Substitutions in a minibinder against a CpXC domain protein

An arginine stands out on the strands of this site, the one charged side chain among small and hydrophobic neighbors. It belongs to a CpXC domain-containing protein from Bacteroidota, and the sequence used here may be a single domain of that protein.

Target: MERDFYCPFCHGQLFINERIIFSTQNEKGQRGLVLLTPDLGDYRALKHPSYKIEEGEHIDFFCPICHKNLIVERGDKKLTRIMMMETGEEYEVLFSQMAGERSTYVIGDQSFHAFGEDAEEYTNFWGVTPSY

Starting binder, 71 residues: GRRRRRRFSEEVLEEIEDLIDYLREKSGGEFDVDELEDMAEEVREKNPDNSDQYIRLLEKVAEYLKKLLEA

Predicted complex (target, then binder):
Amino acid sequence: MERDFYCPFCHGQLFINERIIFSTQNEKGQRGLVLLTPDLGDYRALKHPSYKIEEGEHIDFFCPICHKNLIVERGDKKLTRIMMMETGEEYEVLFSQMAGERSTYVIGDQSFHAFGEDAEEYTNFWGVTPSY
Amino acid sequence: GRRRRRRFSEEVLEEIEDLIDYLREKSGGEFDVDELEDMAEEVREKNPDNSDQYIRLLEKVAEYLKKLLEA
Repeated sequence: MERDFYCPFCHGQLFINERIIFSTQNEKGQRGLVLLTPDLGDYRALKHPSYKIEEGEHIDFFCPICHKNLIVERGDKKLTRIMMMETGEEYEVLFSQMAGERSTYVIGDQSFHAFGEDAEEYTNFWGVTPSY
Repeated sequence: GRRRRRRFSEEVLEEIEDLIDYLREKSGGEFDVDELEDMAEEVREKNPDNSDQYIRLLEKVAEYLKKLLEA
């Protein structure tokens, strides 16, 4: 195992049983646990069937340990921010809180990678030109 | 100062208790949710600063969700 995910606030482990687990709240105020795959660019989610998430809905993501809201706002985008450790290097991972939007960004000390068909190009995301 | 912080495990335990109720009602008892409920109660009682106990609870939750959605 060489990849791990954790909360940026409490450093609690979020990577459990090959999934990243979150406490969430939908726009109706319902709460539920949601498990995401660690494969960057894969947006399949596990949750119980009675917890409804509709495409286009804004979903709040919380750390299931410290219950901090993991939101980061950039312009009109609402993103979830978590930390990833891979081969001794630490990264920020951000993904959209809009259900159905396929965008994930991985930001290292000197690197930037975008995943998913809805991800913006490097120059638009942070106003920063990526390394070529 | 005196900052009362809502305990993080309390919110997750409420979400897990809702899942337990769902599984009992829908499954007709085919899932062994008693183990999950016992683990959740232990976490609530111990006020888990111990991440190992909490991780094991979340592993069991993930196991149940995988079975429920993929079966």

Every structure and every effect on binding below is computed, and none is measured. Each mutant is made from, and compared with, the best design so far, called the parent. Residues belong to the binder unless marked as the target's.

We begin with Val12Phe/Glu14Tyr/Glu15Ser/Tyr22Gln, all in helix 1. The starting binder has no reliable placement on the target, so the old residues have no assignable partners. With these substitutions, the binder is predicted to bind less tightly, and the parent stays. The mutant has no reliable placement either, so contacts cannot explain the difference.

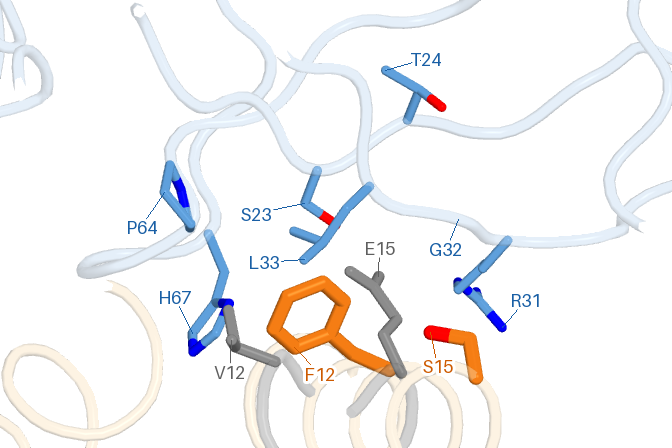
Glu15Ser and Val12Phe near target Ser23, Arg31, Leu33, Pro64 and His67, with old side chains gray, new ones orange and target residues blue. The close-ups each come from a single predicted structure, whose polar contacts are dashed; the text goes by what most predictions agree on, which may be fewer bonds.

Ala62Val enlarges a small side chain in helix 3, again with no known partners. The mutant outperforms the parent in the prediction and replaces it. The binder now has a defined pose, with Val62 against target Ile16, Asn17, Ile21 and Leu35. Valine's two extra methyl groups probably reach into this largely hydrophobic patch and help anchor the helix.

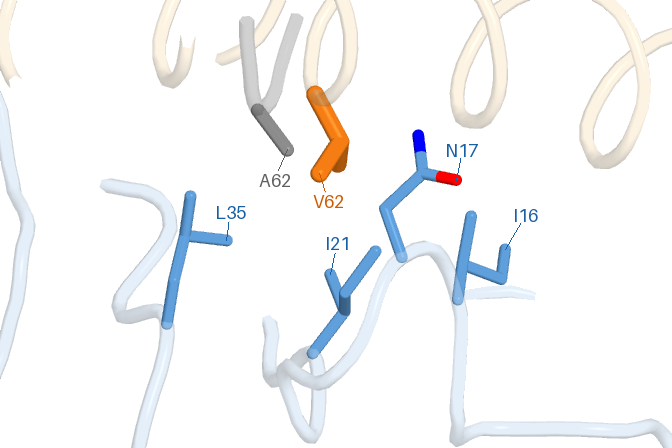
Ala62Val with target Ile16, Asn17, Ile21 and Leu35.

Glu15Gln removes a charge from helix 1. The glutamate forms a salt bridge with target Arg31, hydrogen bonds to target Ser23 and lies against target Gly32 and Leu33. This variant is dropped, as its predicted binding is worse. Glutamine keeps the serine bond and adds one to the backbone of target Leu33, but the salt bridge is gone. The shapes are nearly identical, so the charge is probably what matters.

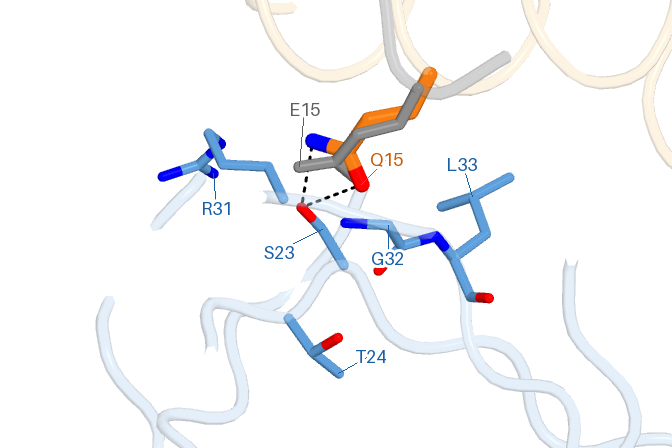
Glu15Gln with target Ser23, Arg31, Gly32 and Leu33.

Next comes Phe8Leu/Tyr22Val. Phe8, in the loop before helix 1, has no lasting partner, while Tyr22 rests on target His48 and Pro49. With this pair, the modelled binding is far weaker, and the parent stays. No dependable pose remains. Aromatic rings pack well against histidine and proline, so the short valine is the likelier cause, though the two changes are not separated.

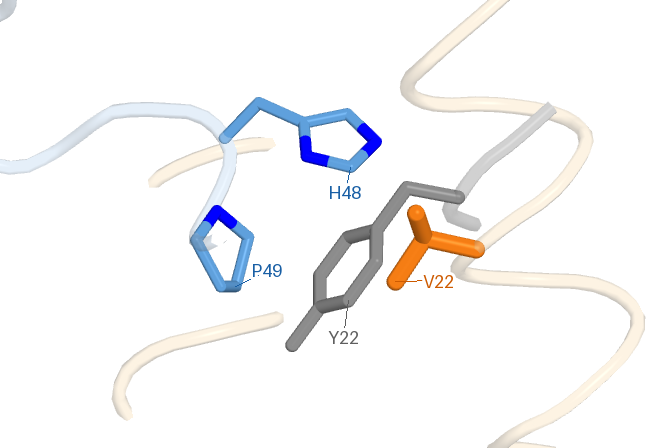
Tyr22Val with target His48 and Pro49, the mutant superimposed on the parent's pose.

Arg2Leu/Arg5Leu replaces two arginines in the N-terminal tail, neither in steady touch with the target. The mutant is predicted to outperform the parent and is carried forward. The leucines find no partners either, but elsewhere Glu14 gains a salt bridge to target Arg31, Val12 meets target His67 and Glu70 meets target Leu46, while Val62 leaves target Ile16 and Ile21. Less positive charge may ease the approach to a site bearing arginines, though no direct contact explains the gain.

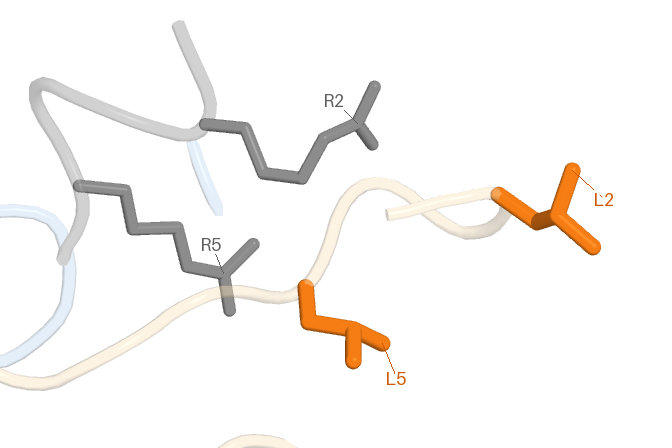
Arg5Leu and Arg2Leu, the parent superimposed on the mutant's pose, with no target residue near enough to draw.

Val12Thr puts a hydroxyl on a helix 1 side chain that touches target Pro64 and His67. The prediction shows neither gain nor loss, so valine stays. Threonine hydrogen bonds to the backbone of target Pro64, as Ser9 now does, but leaves the histidine, and packing on target Leu33 and Leu35 thins elsewhere. The gains and losses seem to cancel.

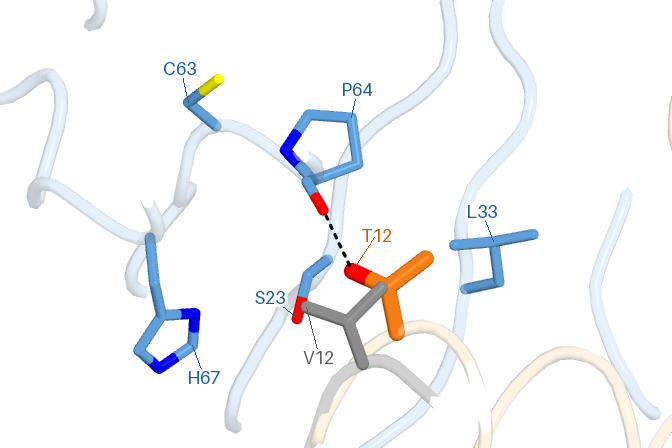
Val12Thr with target Ser23, Leu33, Cys63, Pro64 and His67.

Ser9Asp/Glu11Val alters the start of helix 1, where Ser9 touches target His67 and Glu11 lies against target Arg31 and His67. With both changes, the binder is expected to bind far less tightly, and they are discarded. The pose becomes uncertain. Removing an acid beside the arginine could be responsible, but so could placing a charge at position 9.

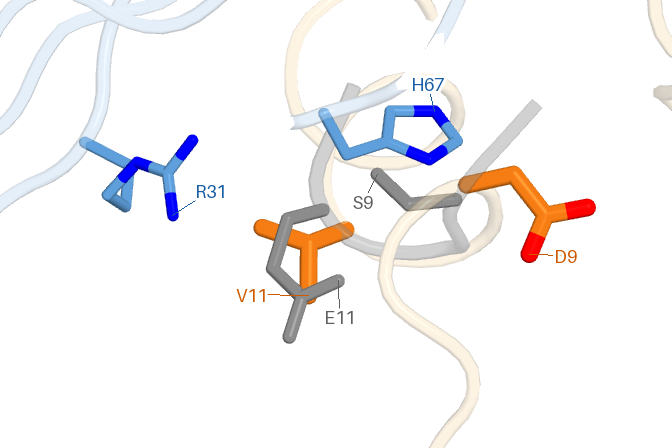
Glu11Val and Ser9Asp with target Arg31 and His67.

Phe8Trp/Val12Thr/Leu19Val/Ile55Met spans both contacting helices and the tail. In the parent, Phe8 touches target Ile65, Val12 target Pro64 and His67, and Leu19 target Leu33 and His48, while Ile55 in helix 3 grazes target Gln13 and Ile16. The set is predicted to outperform the parent and is adopted whole. Thr12 again bonds to the backbone of target Pro64, Met55 reaches target Ile65, and Trp8 and Val19 make only light contact. Leu58, Val62 and Leu65 gain target Leu33, Ile21 and Leu35 respectively, suggesting that helix 3 sits better on the strands. Val12Thr alone was neutral, and no single substitution can take the credit.

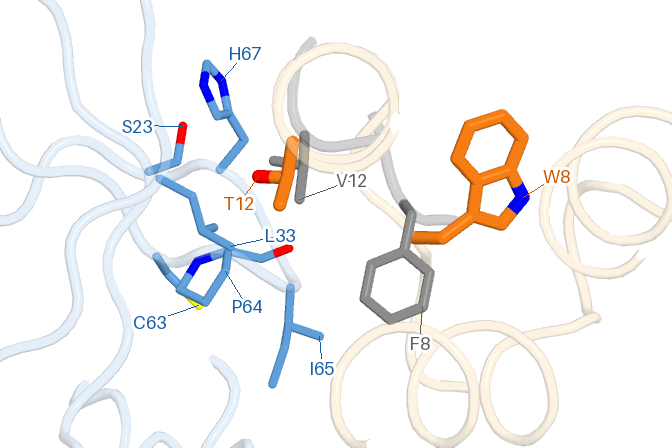
Val12Thr and Phe8Trp with target Cys63, Pro64, Ile65 and His67.

Glu15Gln/Leu69Lys pairs the loss of an acid with a new charge late in helix 3. Glu15 still bonds to target Ser23 and Arg31, and Leu69 lies on target Leu46 and Pro49. This variant is dropped, with far worse predicted binding. It has no trustworthy pose. Glu15Gln was already unfavorable alone, and a lysine against nonpolar partners plausibly adds to the cost.

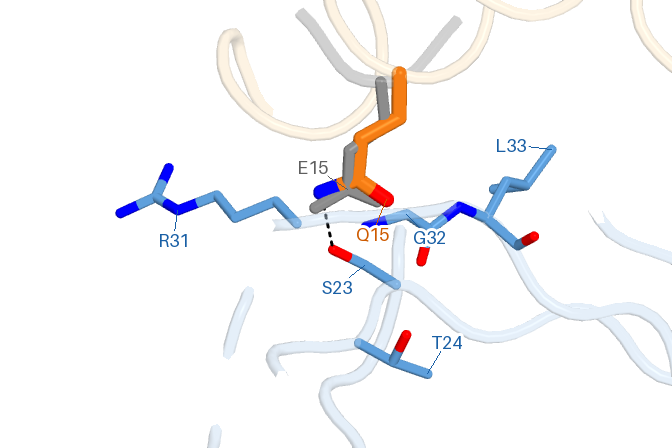
Glu15Gln with target Ser23, Thr24, Arg31, Gly32 and Leu33.

Ser51Tyr/Lys66Ala changes two positions in helix 3. Ser51 has no regular partner, whereas Lys66 hydrogen bonds to the backbone of target Asn17 and lies against target Arg19 and Leu46. With this pair, the binder is predicted to bind more tightly, and it becomes the parent. Tyr51 reaches target Ile65, Ala66 only brushes the lysine's old neighbors, and Val62 gains target Arg19. Either the added ring or the removal of a positive charge beside an arginine could be helping.

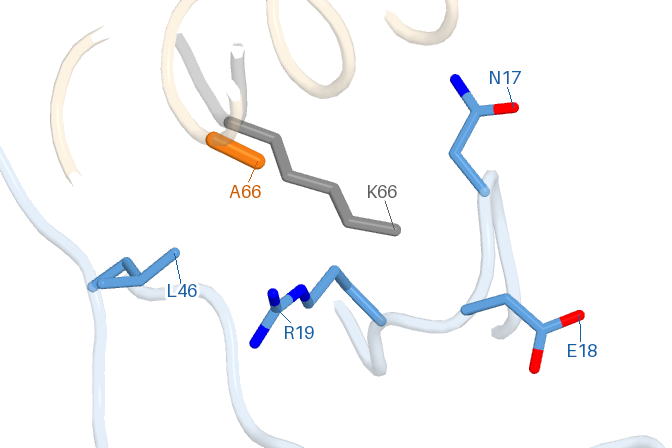
Lys66Ala with target Asn17, Glu18, Arg19 and Leu46.

Leu58Gln/Leu65Phe alters the middle of helix 3. Leu58 sits among target Ile16, Ile21 and Leu33, and Leu65 against target Leu35 and Lys47. In the prediction, the mutant falls far short of the parent and is set aside. Phe65 keeps the leucine's partners and adds target His48, but Gln58 retains only target Ile16. A polar amide probably suits that hydrophobic cluster poorly, although the bulkier ring may also cost something.

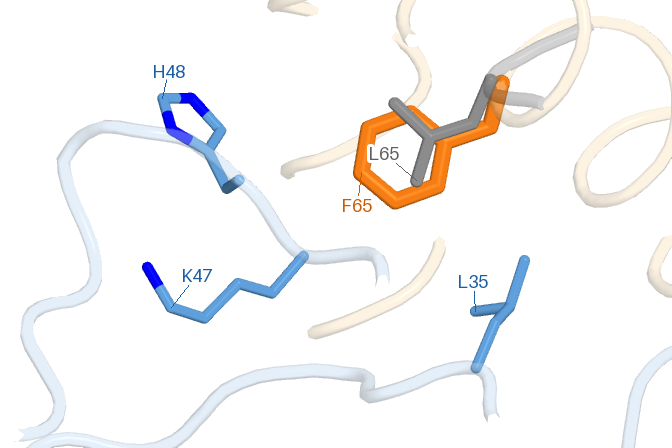
Leu65Phe with target Leu35, Lys47 and His48.

Now consider Ser9Asp/Tyr51Asp/Leu58Ile/Glu59Arg. Ser9 skims target Pro64, Ile65 and His67, Tyr51 touches target Ile65, and Leu58 fills its hydrophobic cluster. Glu59 lies on target Ile16, its backbone bonded to target Asn17. The variant is dropped, its computed binding being far worse. Asp9 touches target His67, but Asp51 loses contact, Ile58 only grazes target Ile16, and Arg59 keeps the packing without the bond. Thr12 also trades target Pro64 for Ser23. Lost hydrophobic packing is a likely contributor, and leucine's shape may matter as well as its nonpolar character.

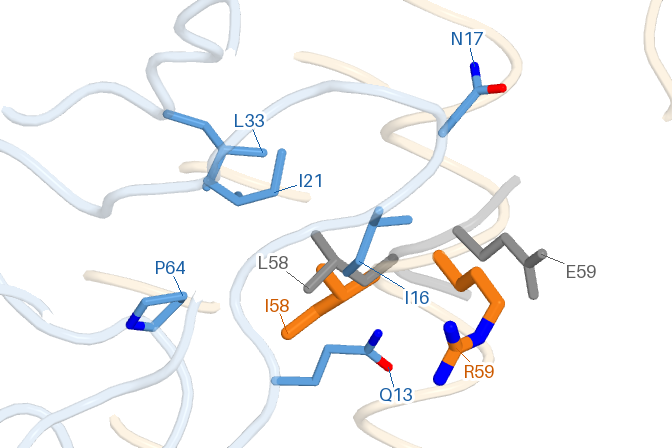
Glu59Arg and Leu58Ile with target Ile16, Asn17, Ile21 and Leu33.

In Asp18Asn/Val62Trp/Leu65Asp/Ala66Tyr, the old Asp18 in helix 1 grazes target His48, and Ala66 grazes target Arg19 and Leu46. Val62 nestles against target Arg19, Ile21 and Leu35, and Leu65 against target Leu35 and Lys47. With these four, predicted binding is far weaker, and the parent stays. The binder no longer has a convincing placement. Tryptophan may overfill a space that suits valine, and aspartate would put a charge against a leucine.

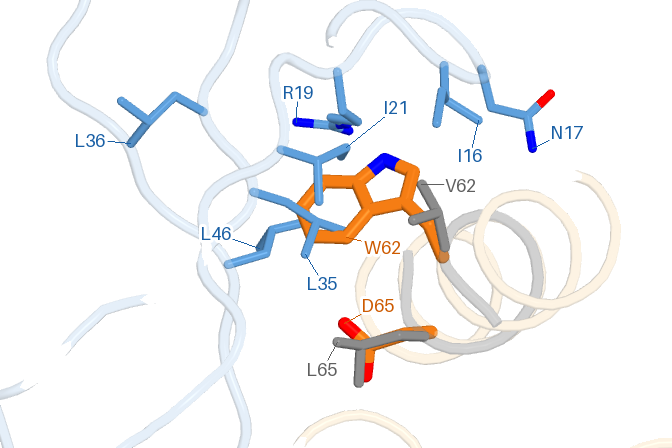
Val62Trp and Leu65Asp with target Arg19, Ile21, Leu35 and Leu46, the mutant superimposed on the parent's pose.

Ser9Pro/Val19Phe replaces the serine that skims the target's Pro64 loop and the valine that now touches target Leu33. The mutant roughly matches the parent in the prediction and is not adopted. Pro9 lies against target Ile65, Cys66 and His67, and Trp8 and Tyr54 also pack against that isoleucine. Phe19, however, touches target His48 instead of Leu33, which Leu58 loses too. Better loop packing may offset poorer strand packing.

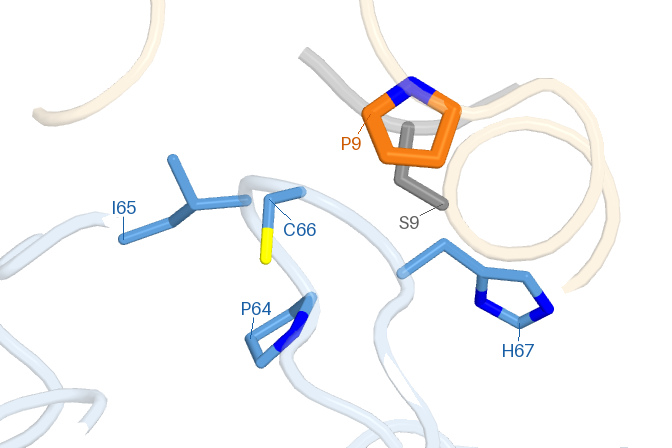
Ser9Pro with target Pro64, Ile65, Cys66 and His67.

Leu5Ile/Ser9Pro/Tyr22Phe/Leu69Met combines the same proline with conservative changes. Leu5 has no steady partner, Ser9 only light ones, Tyr22 rests on target His48 and Pro49, and Leu69 on target Leu46. Predicted binding is about level, so the parent stays. Ile5 and Pro9 both reach target Ile65 and Cys66, while Met69 makes only glancing contact and Leu58 leaves target Leu33. Phe22 keeps the tyrosine's partners, suggesting that the hydroxyl is dispensable.

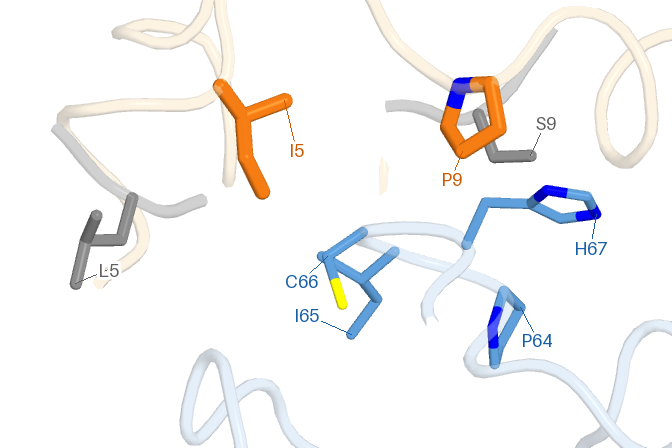
Ser9Pro and Leu5Ile with target Pro64, Ile65, Cys66 and His67.

Arg7Glu/Tyr22His/Tyr54Leu/Glu59Lys reverses two charges and replaces two tyrosines. Arg7 brushes target Ile65, Tyr22 covers target His48 and Pro49, Tyr54 in helix 3 hydrogen bonds to the backbone of target Pro64, and Glu59 meets target Ile16 and Asn17. With this set, the binder is predicted to bind far less tightly, and nothing is kept. His22 and Lys59 retain their predecessors' contacts and Glu7 stays peripheral, but Leu54 packs on target Ile65 without the hydrogen bond. That loss may contribute, as may a more polar ring at 22 or a positive charge at 59.

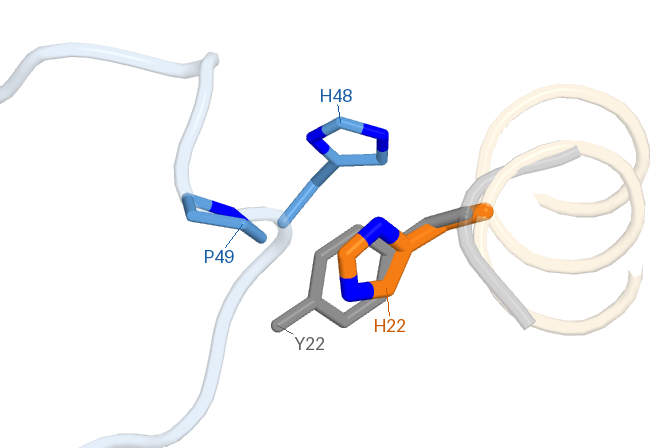
Tyr22His with target His48 and Pro49.

Gly1Gln changes the first residue, which has no settled contact with the target. The mutant underperforms the parent in the prediction and is discarded. Glutamine has no partner either, yet Glu11 loses target Arg31, and the Thr12 hydrogen bond moves from target Pro64 to Ile65. Nothing local explains this shift, a reason to read outcomes in the tail cautiously.

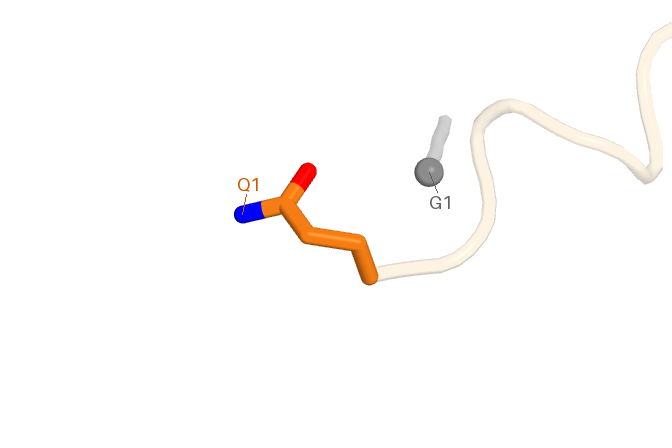
Gly1Gln, the parent superimposed on the mutant's pose, with no target residue near enough to draw.

Val19Phe/Tyr54Phe enlarges the side chain on target Leu33 and removes the hydroxyl from the tyrosine bonded to the backbone of target Pro64. The variant is dropped for worse predicted binding. Phe54 lies against target Ile65 with no hydrogen bond, Phe19 again meets target His48, and Leu58 again loses target Leu33. Both replacements of Tyr54 occur in poorer mutants, which suggests, without isolating it, that the hydroxyl is useful.

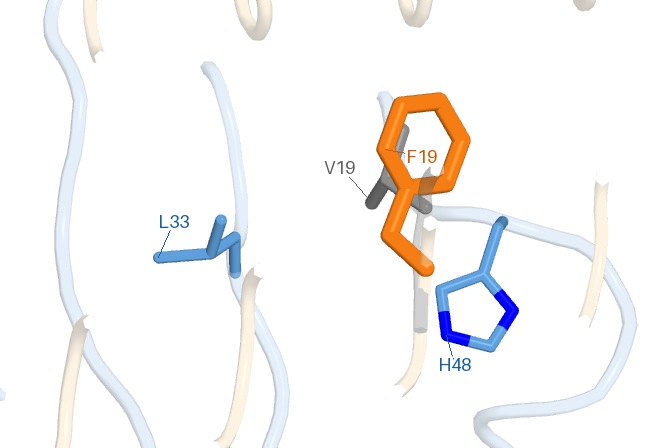
Val19Phe with target Leu33 and His48.

Arg7Ala/Val19Leu shortens the arginine that brushes target Ile65 and restores the original leucine in place of the valine on target Leu33. With this pair, the modelled binding is weaker, and the parent stays. Ala7 remains marginal, while Leu19 touches target His48 and Leu58 loses target Leu33, as with phenylalanine at 19. A larger residue here may keep helix 3 off the strand, though Leu58 also loses that contact in some mutants that retain valine.

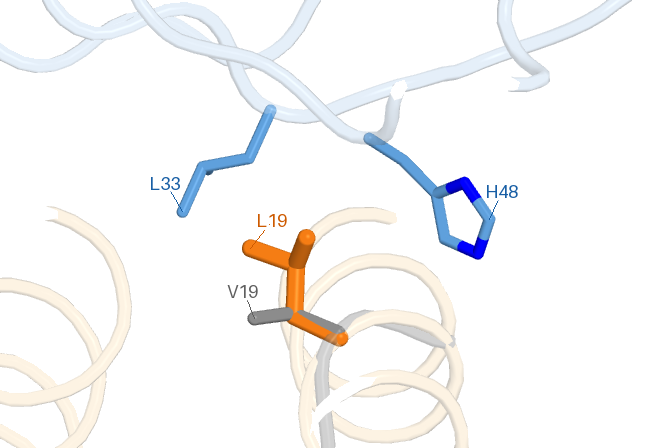
Val19Leu with target Leu33 and His48.

The best design overall is therefore the parent established by Ser51Tyr/Lys66Ala. It carries Arg2Leu/Arg5Leu/Phe8Trp/Val12Thr/Leu19Val/Ser51Tyr/Ile55Met/Ala62Val/Lys66Ala, has a confidently modelled interface, and is predicted to bind far better than the starting binder.

Final binder: GLRRLRRWSEETLEEIEDVIDYLREKSGGEFDVDELEDMAEEVREKNPDNYDQYMRLLEKVVEYLAKLLEA

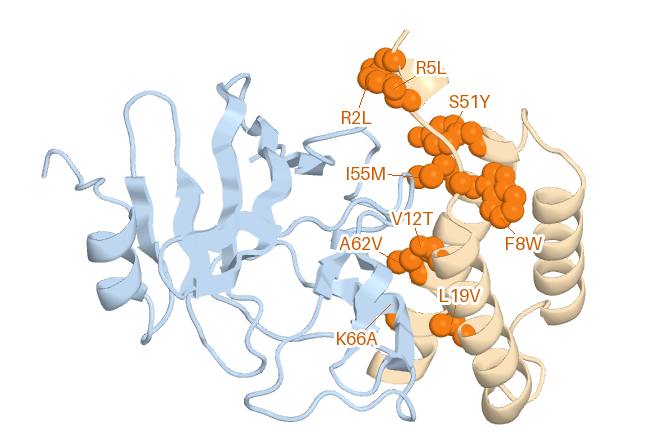
The whole final complex, with the target pale blue, the binder pale orange and side chains that differ from the start as orange spheres.

For this target, the predictions favor a hydrophobic face on helix 3 laid across target Ile16, Ile21, Leu33, Leu35 and Leu46. That means leucine at 58, valine at 62, and nonpolar side chains such as leucine at 65 and 69. They also favor acids facing the target's arginines, with Glu11, Glu14 and Glu15 around Arg31, and Glu70 at Arg19. Val62 and Glu15 have the firmest support among these, because each is tested alone.

Around that core, the favored design has tyrosine or phenylalanine at 22 over target His48 and Pro49, and a compact valine at 19. Tyr51 and Met55 cover target Ile65, while Tyr54 and Thr12 hydrogen bond to the backbone of target Pro64, though valine at 12 does about as well.

The predictions disfavor neutralizing Glu15 and, on the weaker evidence of combined substitutions, polar or charged residues at 58, 65 and 69, isoleucine at 58, a bulky ring at 62, aspartate at 9, and a small or more polar residue at 22. They also lean against positive charge at 59 and 66 and an arginine-rich tail.